The target is a CYTH domain-containing protein from the Parcubacteria group.

Target sequence: MHHEFEVKILNIDAAKIEEKLKKLGAVKEGDYLYRSCAFDYPGFTLDKQAAWVRVRDEGNKVMMAYKRRLGVKSNKGDDDGTEEVEVEVSDFETTKHFLMKIGMIVKFEQEKKRTRWKKGDVEFDLDTWPKLKTYLEIESASDKKVYEAMSWLGIDKKGAFLCSTTQIYEMNGIRDKDYISMTFDEWVKRGNE

Starting nanobody, numbered sequentially along the chain: QVKLQESGGGLVQPGGSLRLSCASSVPVADLVMVGWYRQAPGKQRELVAGINWELDLFYADSVKGRFTISRDDAKNTVFLQMNSLTTEDTAVYYCNAFFKEGIRVKSYWGQGTQVTVSS

The predicted pose of the binder on its target:
Amino acid sequence: MHHEFEVKILNIDAAKIEEKLKKLGAVKEGDYLYRSCAFDYPGFTLDKQAAWVRVRDEGNKVMMAYKRRLGVKSNKGDDDGTEEVEVEVSDFETTKHFLMKIGMIVKFEQEKKRTRWKKGDVEFDLDTWPKLKTYLEIESASDKKVYEAMSWLGIDKKGAFLCSTTQIYEMNGIRDKDYISMTFDEWVKRGNE
Amino acid sequence: QVKLQESGGGLVQPGGSLRLSCASSVPVADLVMVGWYRQAPGKQRELVAGINWELDLFYADSVKGRFTISRDDAKNTVFLQMNSLTTEDTAVYYCNAFFKEGIRVKSYWGQGTQVTVSS
């Protein structure tokens, strides 16, 4: 359950990776469609407070969260200064509709496909974002286990990236901030809705 | 640690051409992404052209067919050939690169070079 270290392997052949995982005795846990929608009020009043509301369908559960960056400093990294209130909800579309009925608007929405494999305490995820090539994420409790897992797949340690999806989009000539919606079906530019 | 130095900007008449150069302190073949952004007065900085490590090319719609990005590994330089320039191309042009340092990817910017298209 505790995954403290993860890396991305960006230039992969997904079919070959899955073939190797099968040969290693890894178990495929499933194929998931993740949906995420961020909300704010008109005039982006939460954003002015460094806050946002997000509803995310994670395939097996739907979570609604309020988040606010506290903004002063972080002793441990990116997330140490974030206030969060989180609740599980029963349905993604109903929750979106509820938030819109009480006056919120969609700020940003995005989808991701994930195929999850596990071997012991190592998780292997084949992630596909709209208009991006599939890449591999490897997660475990320690960096040593992650690098060991890379060697099981014949992947050189130099192939490991620690980067955000925003950076991956940028490396592919796409500014995700220019869009209000980035789904597999349709993209909507901000200011053209 | 990556240093990027632009050159080749200047004043040019409409319909003219310029070639921008971006010299890199690290091998350009080792950059994850390298390209050109521009910022006109009162506008946001926008991607003009880019080339990634897999040699995929990216162009803004406004420059397609007129601008060509290229990478010269031997000279350790990225070029932007700009043809058929118009006054709308007037901006400060910045070289930008993504470089992998260990497992992290960091972004670096040059100081910019002014391109002015005026009769």

Nothing here has been measured: all structures and effects on binding are a model's predictions.

Q: The first design makes the binder swaps F58->D, F98->Y, K100->P and V105->I. F58 touches target N172 and F98 target E170 and M171, while K100 and V105 flank target F161 and form hydrogen bonds nearby. Is predicted binding poorer than for the starting nanobody, our incumbent?

A: Yes, far poorer, with no reliable placement on the target. Proline cannot supply lysine's side-chain hydrogen bonds and may distort CDR3, but any of the swaps could contribute.

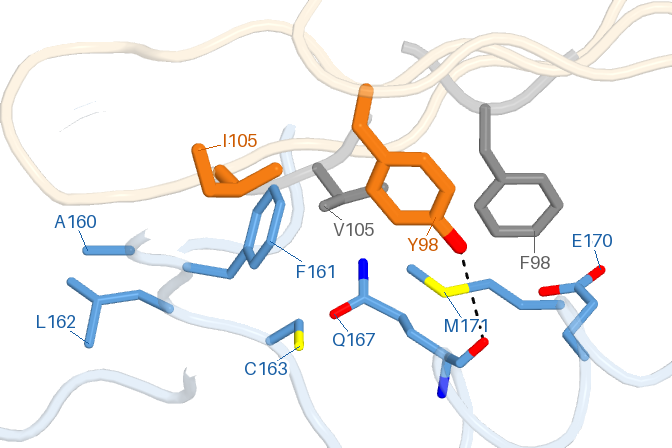
V105->I and F98->Y near target F161, E170 and M171, with old side chains gray, new ones orange and target residues blue. The close-ups each come from a single predicted structure, whose polar contacts are dashed; some don't hold up in repeat predictions, and the text doesn't count them.

Q: In CDR3, V105 rests against target F161 and makes a backbone hydrogen bond to target Q167. Is V105->I alone bad news for predicted binding?

A: Neither good nor bad, so the incumbent stays. Isoleucine keeps both interactions and reaches target C163 and M171. This greasy patch apparently has room for the extra carbon without rewarding it.

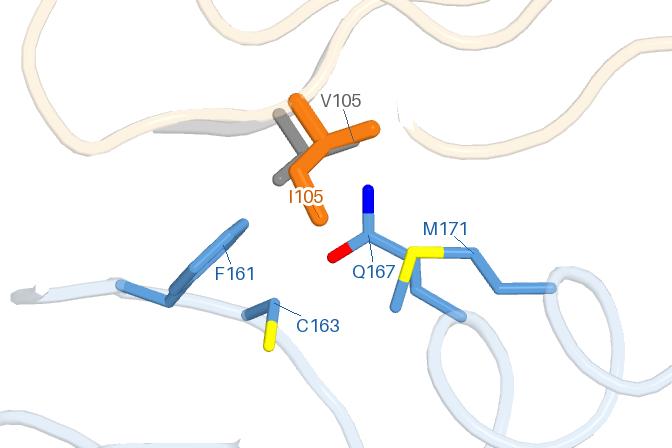
V105->I beside target F161, C163, Q167 and M171.

Q: Binder M33 meets target M171, W53 covers target L10 and F161, E54 pairs with target K133, and R104 touches target L162. True or false: M33->K, W53->V, E54->T and R104->V together barely change predicted binding.

A: False; it deteriorates sharply, and the model finds no dependable complex. Losing a large ring and a salt bridge while putting a charge beside methionine offers several plausible causes.

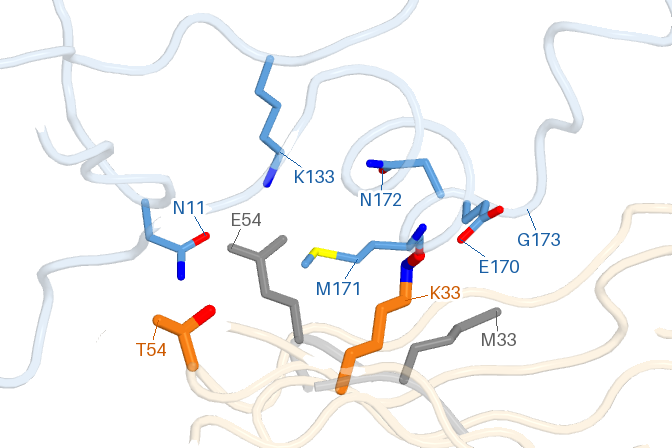
M33->K and E54->T with target K133 and M171.

Q: Binder E54 pairs with target K133 and F58 touches target N172. K100 hydrogen-bonds to the backbone of target K158 and A160, and I103 nestles against target F5, A160 and L162. How do E54->P, F58->Y, K100->Y and I103->L rate for predicted affinity?

A: Strongly negative, and the binding position is uncertain. The swaps at 58 and 103 are chemically mild, so suspicion falls on the lost charges at 54 and 100.

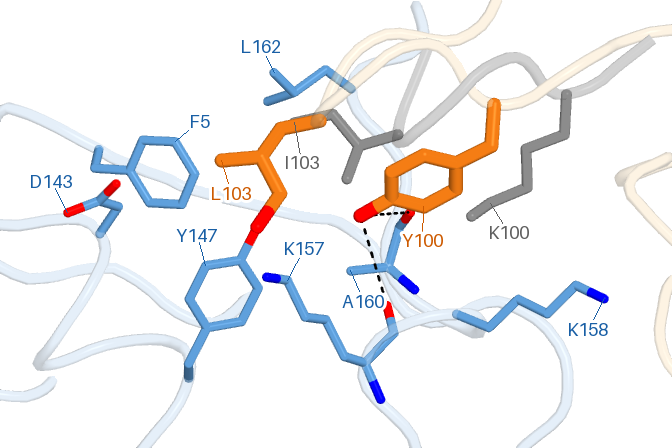
I103->L and K100->Y near target F5, K158, A160 and L162.

Q: Suppose the binder takes N52->D, E54->N, F98->Y and V105->Q. N52 grazes target M171 and N172, E54 pairs with target K133, F98 lies on target E170 and M171, and V105 on target F161. What would happen?

A: Binding is predicted to weaken greatly, with no trustworthy arrangement of the chains. The salt bridge is removed, and added polarity at 98 and 105 may suit the hydrophobic surface poorly.

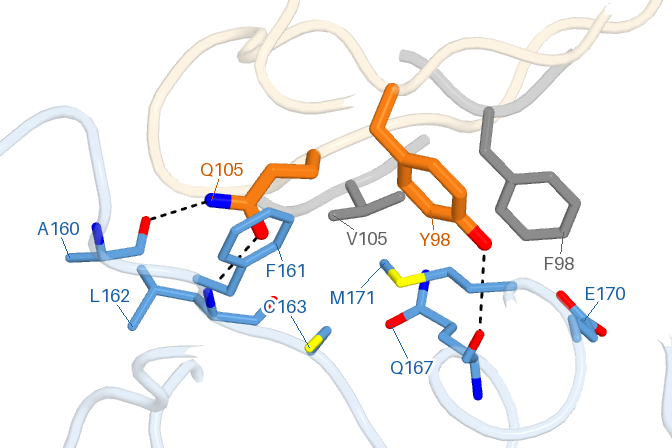
V105->Q and F98->Y around target F161, Q167, E170 and M171.

Q: Binder E54 pairs with target K133, F58 touches target N172, and I103 and R104 both meet target L162. How does a design with E54->Q, F58->E, I103->M and R104->Y compare with the incumbent?

A: Its predicted affinity falls short. Q54 only brushes target N11, and E58 finds no lasting partner. M103 keeps the backbone hydrogen bond to target L162, which Y104 also touches, so the damage probably lies in CDR2.

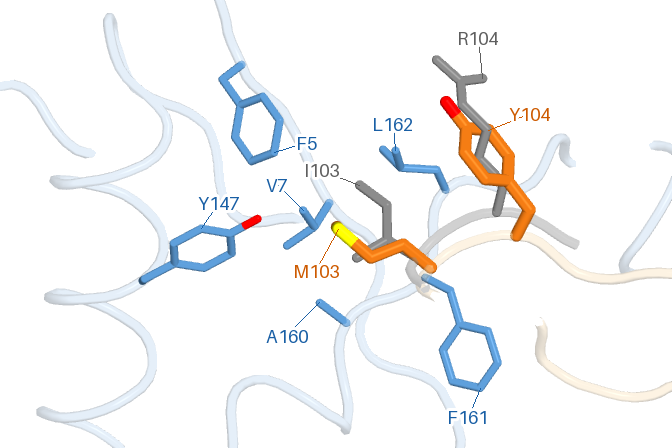
I103->M and R104->Y beside target V7, A160 and L162.

Q: The next design carries N52->H, W53->E, F58->Y and I103->F. Binder N52 and F58 adjoin target N172, W53 covers target L10 and F161, and I103 meets target F5, A160 and L162. Is it expected to bind more poorly?

A: Yes, much more poorly, and it cannot be placed with confidence. Glutamate is a poor substitute for tryptophan on a greasy surface, and a ring at 103 may crowd its neighbours, though neither is tested alone.

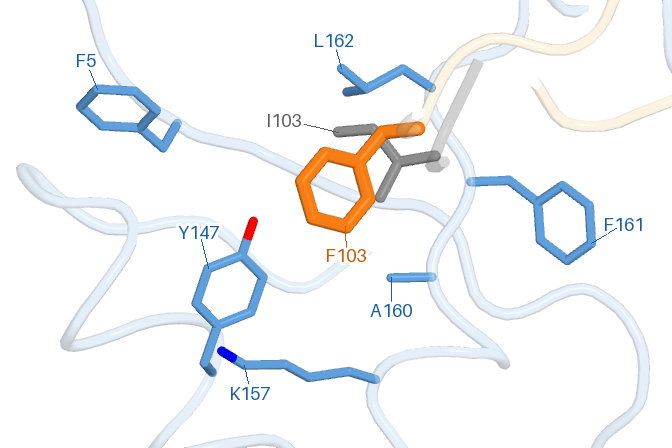
I103->F near target F5, A160 and L162.

Q: In CDR2, N52 skims target M171 and N172, while F58 leans on target N172. Are N52->T and F58->H bad news for modelled binding?

A: Yes, they are. T52 loses regular contact and H58 scarcely reaches target N172. Both new side chains are smaller, which may leave this edge of the interface too loosely filled.

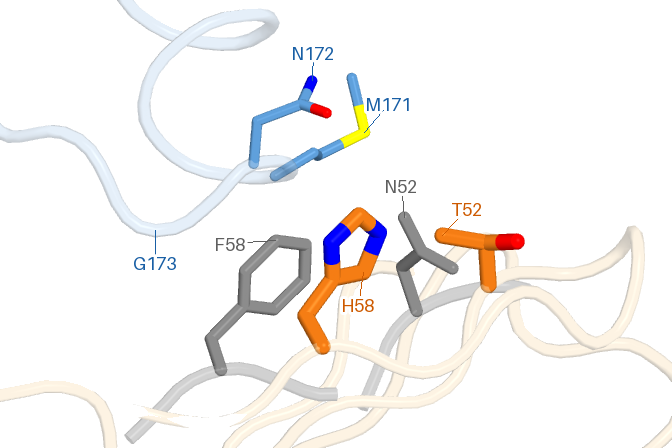
F58->H and N52->T beside target M171, N172 and G173.

Q: Binder E54 pairs with target K133, F98 lies on target E170 and M171, K100 bonds to the backbone of target K158 and A160, and I103 meets target L162. True or false: E54->Y, F98->Y, K100->V and I103->F leave predicted binding much the same.

A: False; it drops steeply, and no credible complex emerges. Neither tyrosine at 54 nor valine at 100 can reproduce the old charged interactions, which may explain the loss.

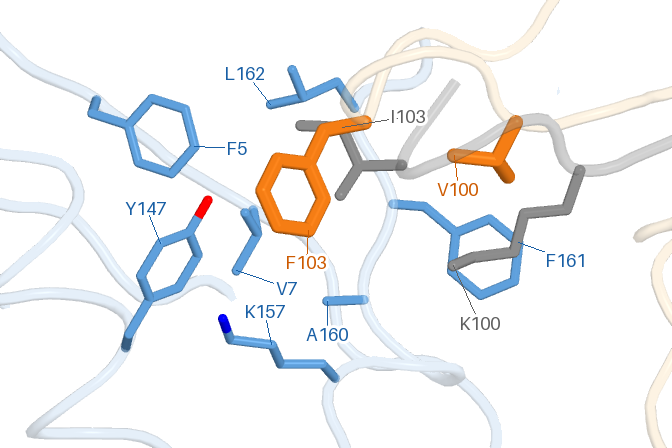
I103->F and K100->V near target F5, A160, F161 and L162.

Q: Binder M33 touches target M171, while W53, K100 and V105 surround target F161. Are M33->K, W53->Y, K100->L and V105->N positive, negative or null for predicted affinity?

A: Heavily negative, with the binding geometry unresolved. The design puts polar groups at hydrophobic contacts and removes the lysine's hydrogen-bonding tip, plausibly mismatching the target in both directions.

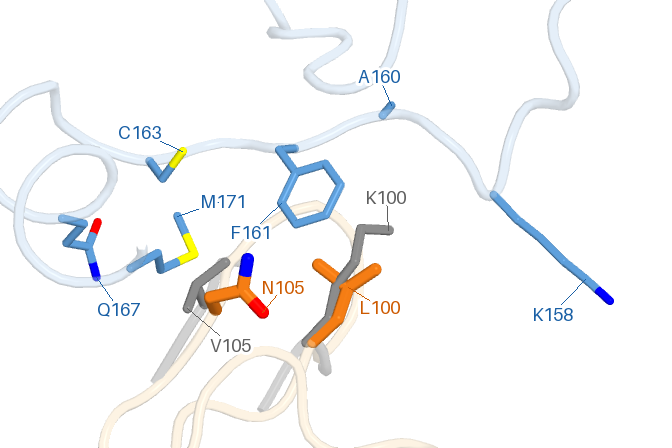
V105->N and K100->L, laid onto the earlier design's pose, near target K158, A160, F161 and Q167.

Q: Suppose only K100->F and I103->N are introduced. Binder K100 bonds to the backbone of target K158 and A160, and I103 fits against target F5, A160 and L162. What happens?

A: Predicted binding weakens drastically, and the model cannot settle on a placement. At least one of these CDR3 residues seems important: phenylalanine cannot donate hydrogen bonds to backbone carbonyls, and asparagine offers little hydrophobic surface.

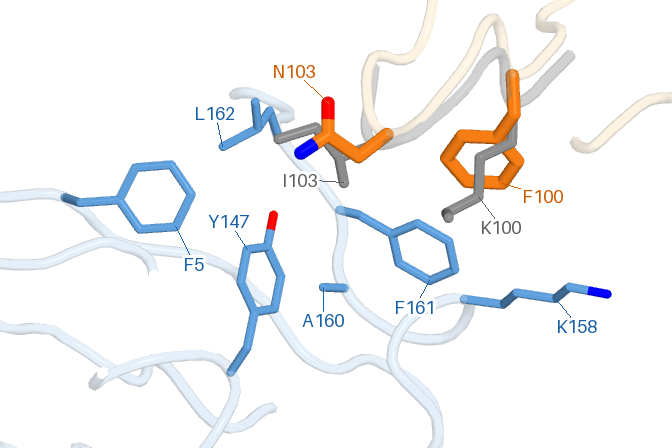
I103->N and K100->F near target K158, A160 and L162.

Q: G102, in CDR3, makes only glancing contact with target A160. How does G102->F compare with the incumbent?

A: It outperforms it in predicted affinity and becomes the new incumbent. The ring lies against target K157 and K158. Elsewhere, binder R45 gains a hydrogen bond to target R175, and binder N52 and W53 engage target M171. The gain could come from covering the lysines' hydrocarbon stems, or from stiffening the loop by replacing glycine.

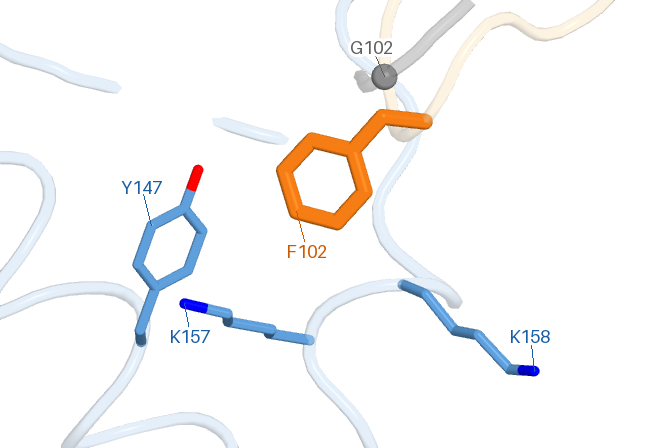
G102->F beside target Y147, K157 and K158.

Q: Binder F58 now touches target N172 and G173, and F102 rests on target K157 and K158. Do F58->I and F102->A make predicted binding poorer?

A: No, it is comparable, and the incumbent stays. I58 still meets target N172, while A102 has no stable contact. The ring at 102 therefore looks dispensable: simply avoiding glycine may suffice, or a new salt bridge from binder D56 to target K133 may compensate.

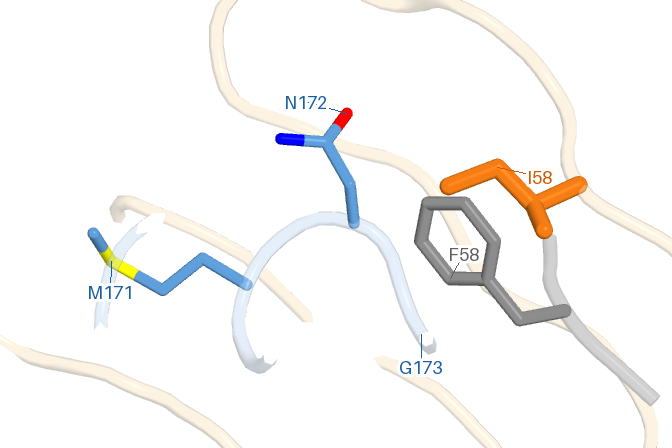
F58->I beside target M171, N172 and G173.

Q: Binder N52 bonds to the backbone of target M171, E54 engages target N11 and K133, I103 meets target A160 and L162, and V105 touches target F161, C163 and M171. Are N52->Q, E54->R, I103->L and V105->A bad news?

A: Yes, predicted binding is far weaker. Q52 bonds to target N172 instead and L103 preserves its contacts, but R54 has no steady partner and A105 no longer reaches target C163 or M171. Reversing the charge beside target K133 and underfilling the hydrophobic patch are the likely costs.

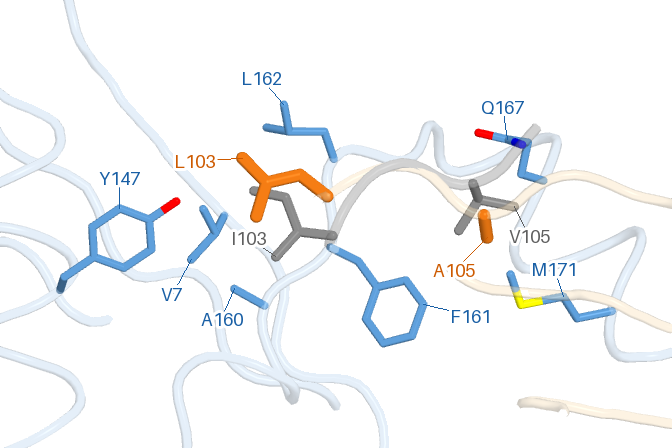
I103->L and V105->A near target F161, L162, Q167 and M171.

Q: Binder E54 engages target N11 and K133, V105 sits on target F161, C163 and M171, and D56 and S107 have no consistent partners. True or false: E54->D, D56->E, V105->I and S107->K hardly alter predicted binding.

A: False; it improves, and this design becomes the incumbent. D54 and E56 both form salt bridges with target K133, and K107 forms one with target E170. I105 keeps the hydrophobic contacts but loses the hydrogen bond to target Q167. Since V105->I alone changed little earlier, the added charge pairing is the likelier explanation.

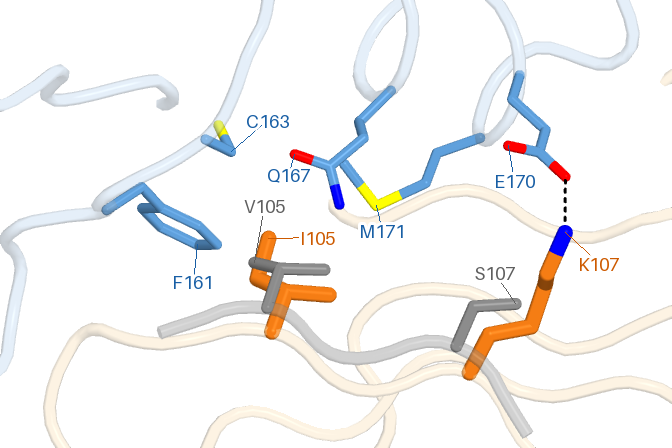
V105->I and S107->K with target F161, C163, Q167, E170 and M171.

Q: In CDR1, V32 touches target F161 and M171; in CDR3, I103 lies along target A160 and L162. How do V32->L and I103->L rate for predicted affinity?

A: Positive, and both are carried into a new incumbent. The leucines keep the same partners, including the backbone hydrogen bond to target L162. Binder I105 gains contact with target Q167, while binder W53 and F58 shed some contacts. A snugger fit is possible, but the contacts do not explain the gain.

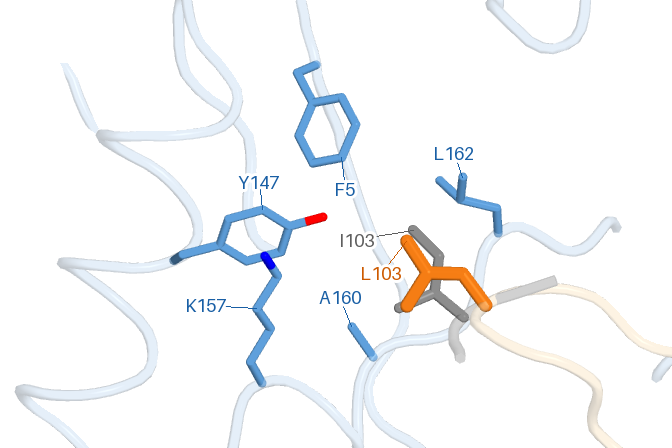
I103->L near target F5, Y147, A160 and L162.

Q: Binder N52 now hydrogen-bonds to target N172, and F58 touches target N172 and G173. What would N52->L and F58->K do?

A: The model expects little change, so the incumbent stays. L52 only grazes target M171 and N172, while K58 still lies against target N172, perhaps through its long hydrocarbon stem. Neither the hydrogen bond nor the ring appears essential here.

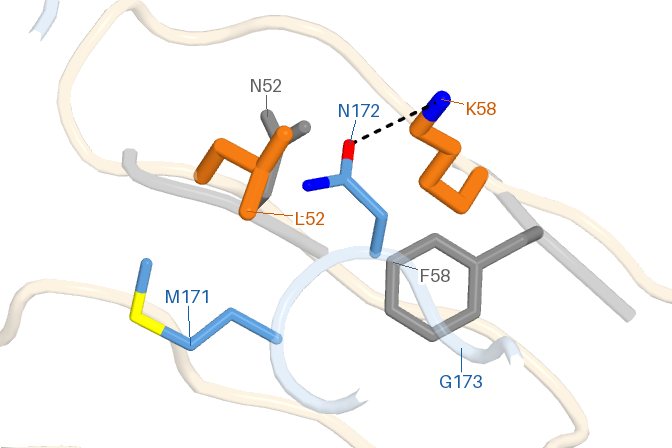
F58->K and N52->L beside target M171, N172 and G173.

The best design overall carries V32->L, E54->D, D56->E, G102->F, I103->L, V105->I and S107->K. It is predicted to bind far better than the start, with a confidently modelled interface.

Final sequence: QVKLQESGGGLVQPGGSLRLSCASSVPVADLLMVGWYRQAPGKQRELVAGINWDLELFYADSVKGRFTISRDDAKNTVFLQMNSLTTEDTAVYYCNAFFKEFLRIKKYWGQGTQVTVSS

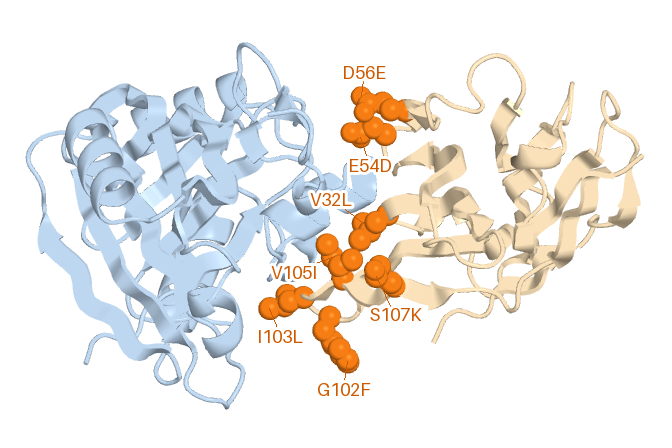
The final complex, with the target pale blue, the binder pale orange and side chains that differ from the start as orange spheres.

The predictions favor a hydrophobic core bordered by complementary charges. Binder L32, M33, F98 and I105 cover the patch around target F161 and M171, W53 covers target L10 and N11, and L103 adds a backbone hydrogen bond to target L162. Around these, the model favors acids at binder 54 and 56 for target K133, lysine at 107 for target E170, and K100 for the backbone of target K158 and A160. Binder 102 does better with a side chain than with glycine, although its ring has no steady contact in the final complex. Binder 52 and 58 tolerate some substitutions.

The predictions disfavor losing the acid at 54, replacing M33, W53, F98 or K100 with the residues tried, and making 103 aromatic or 103 or 105 polar. Those swaps always came in combination, so each warning is an inference.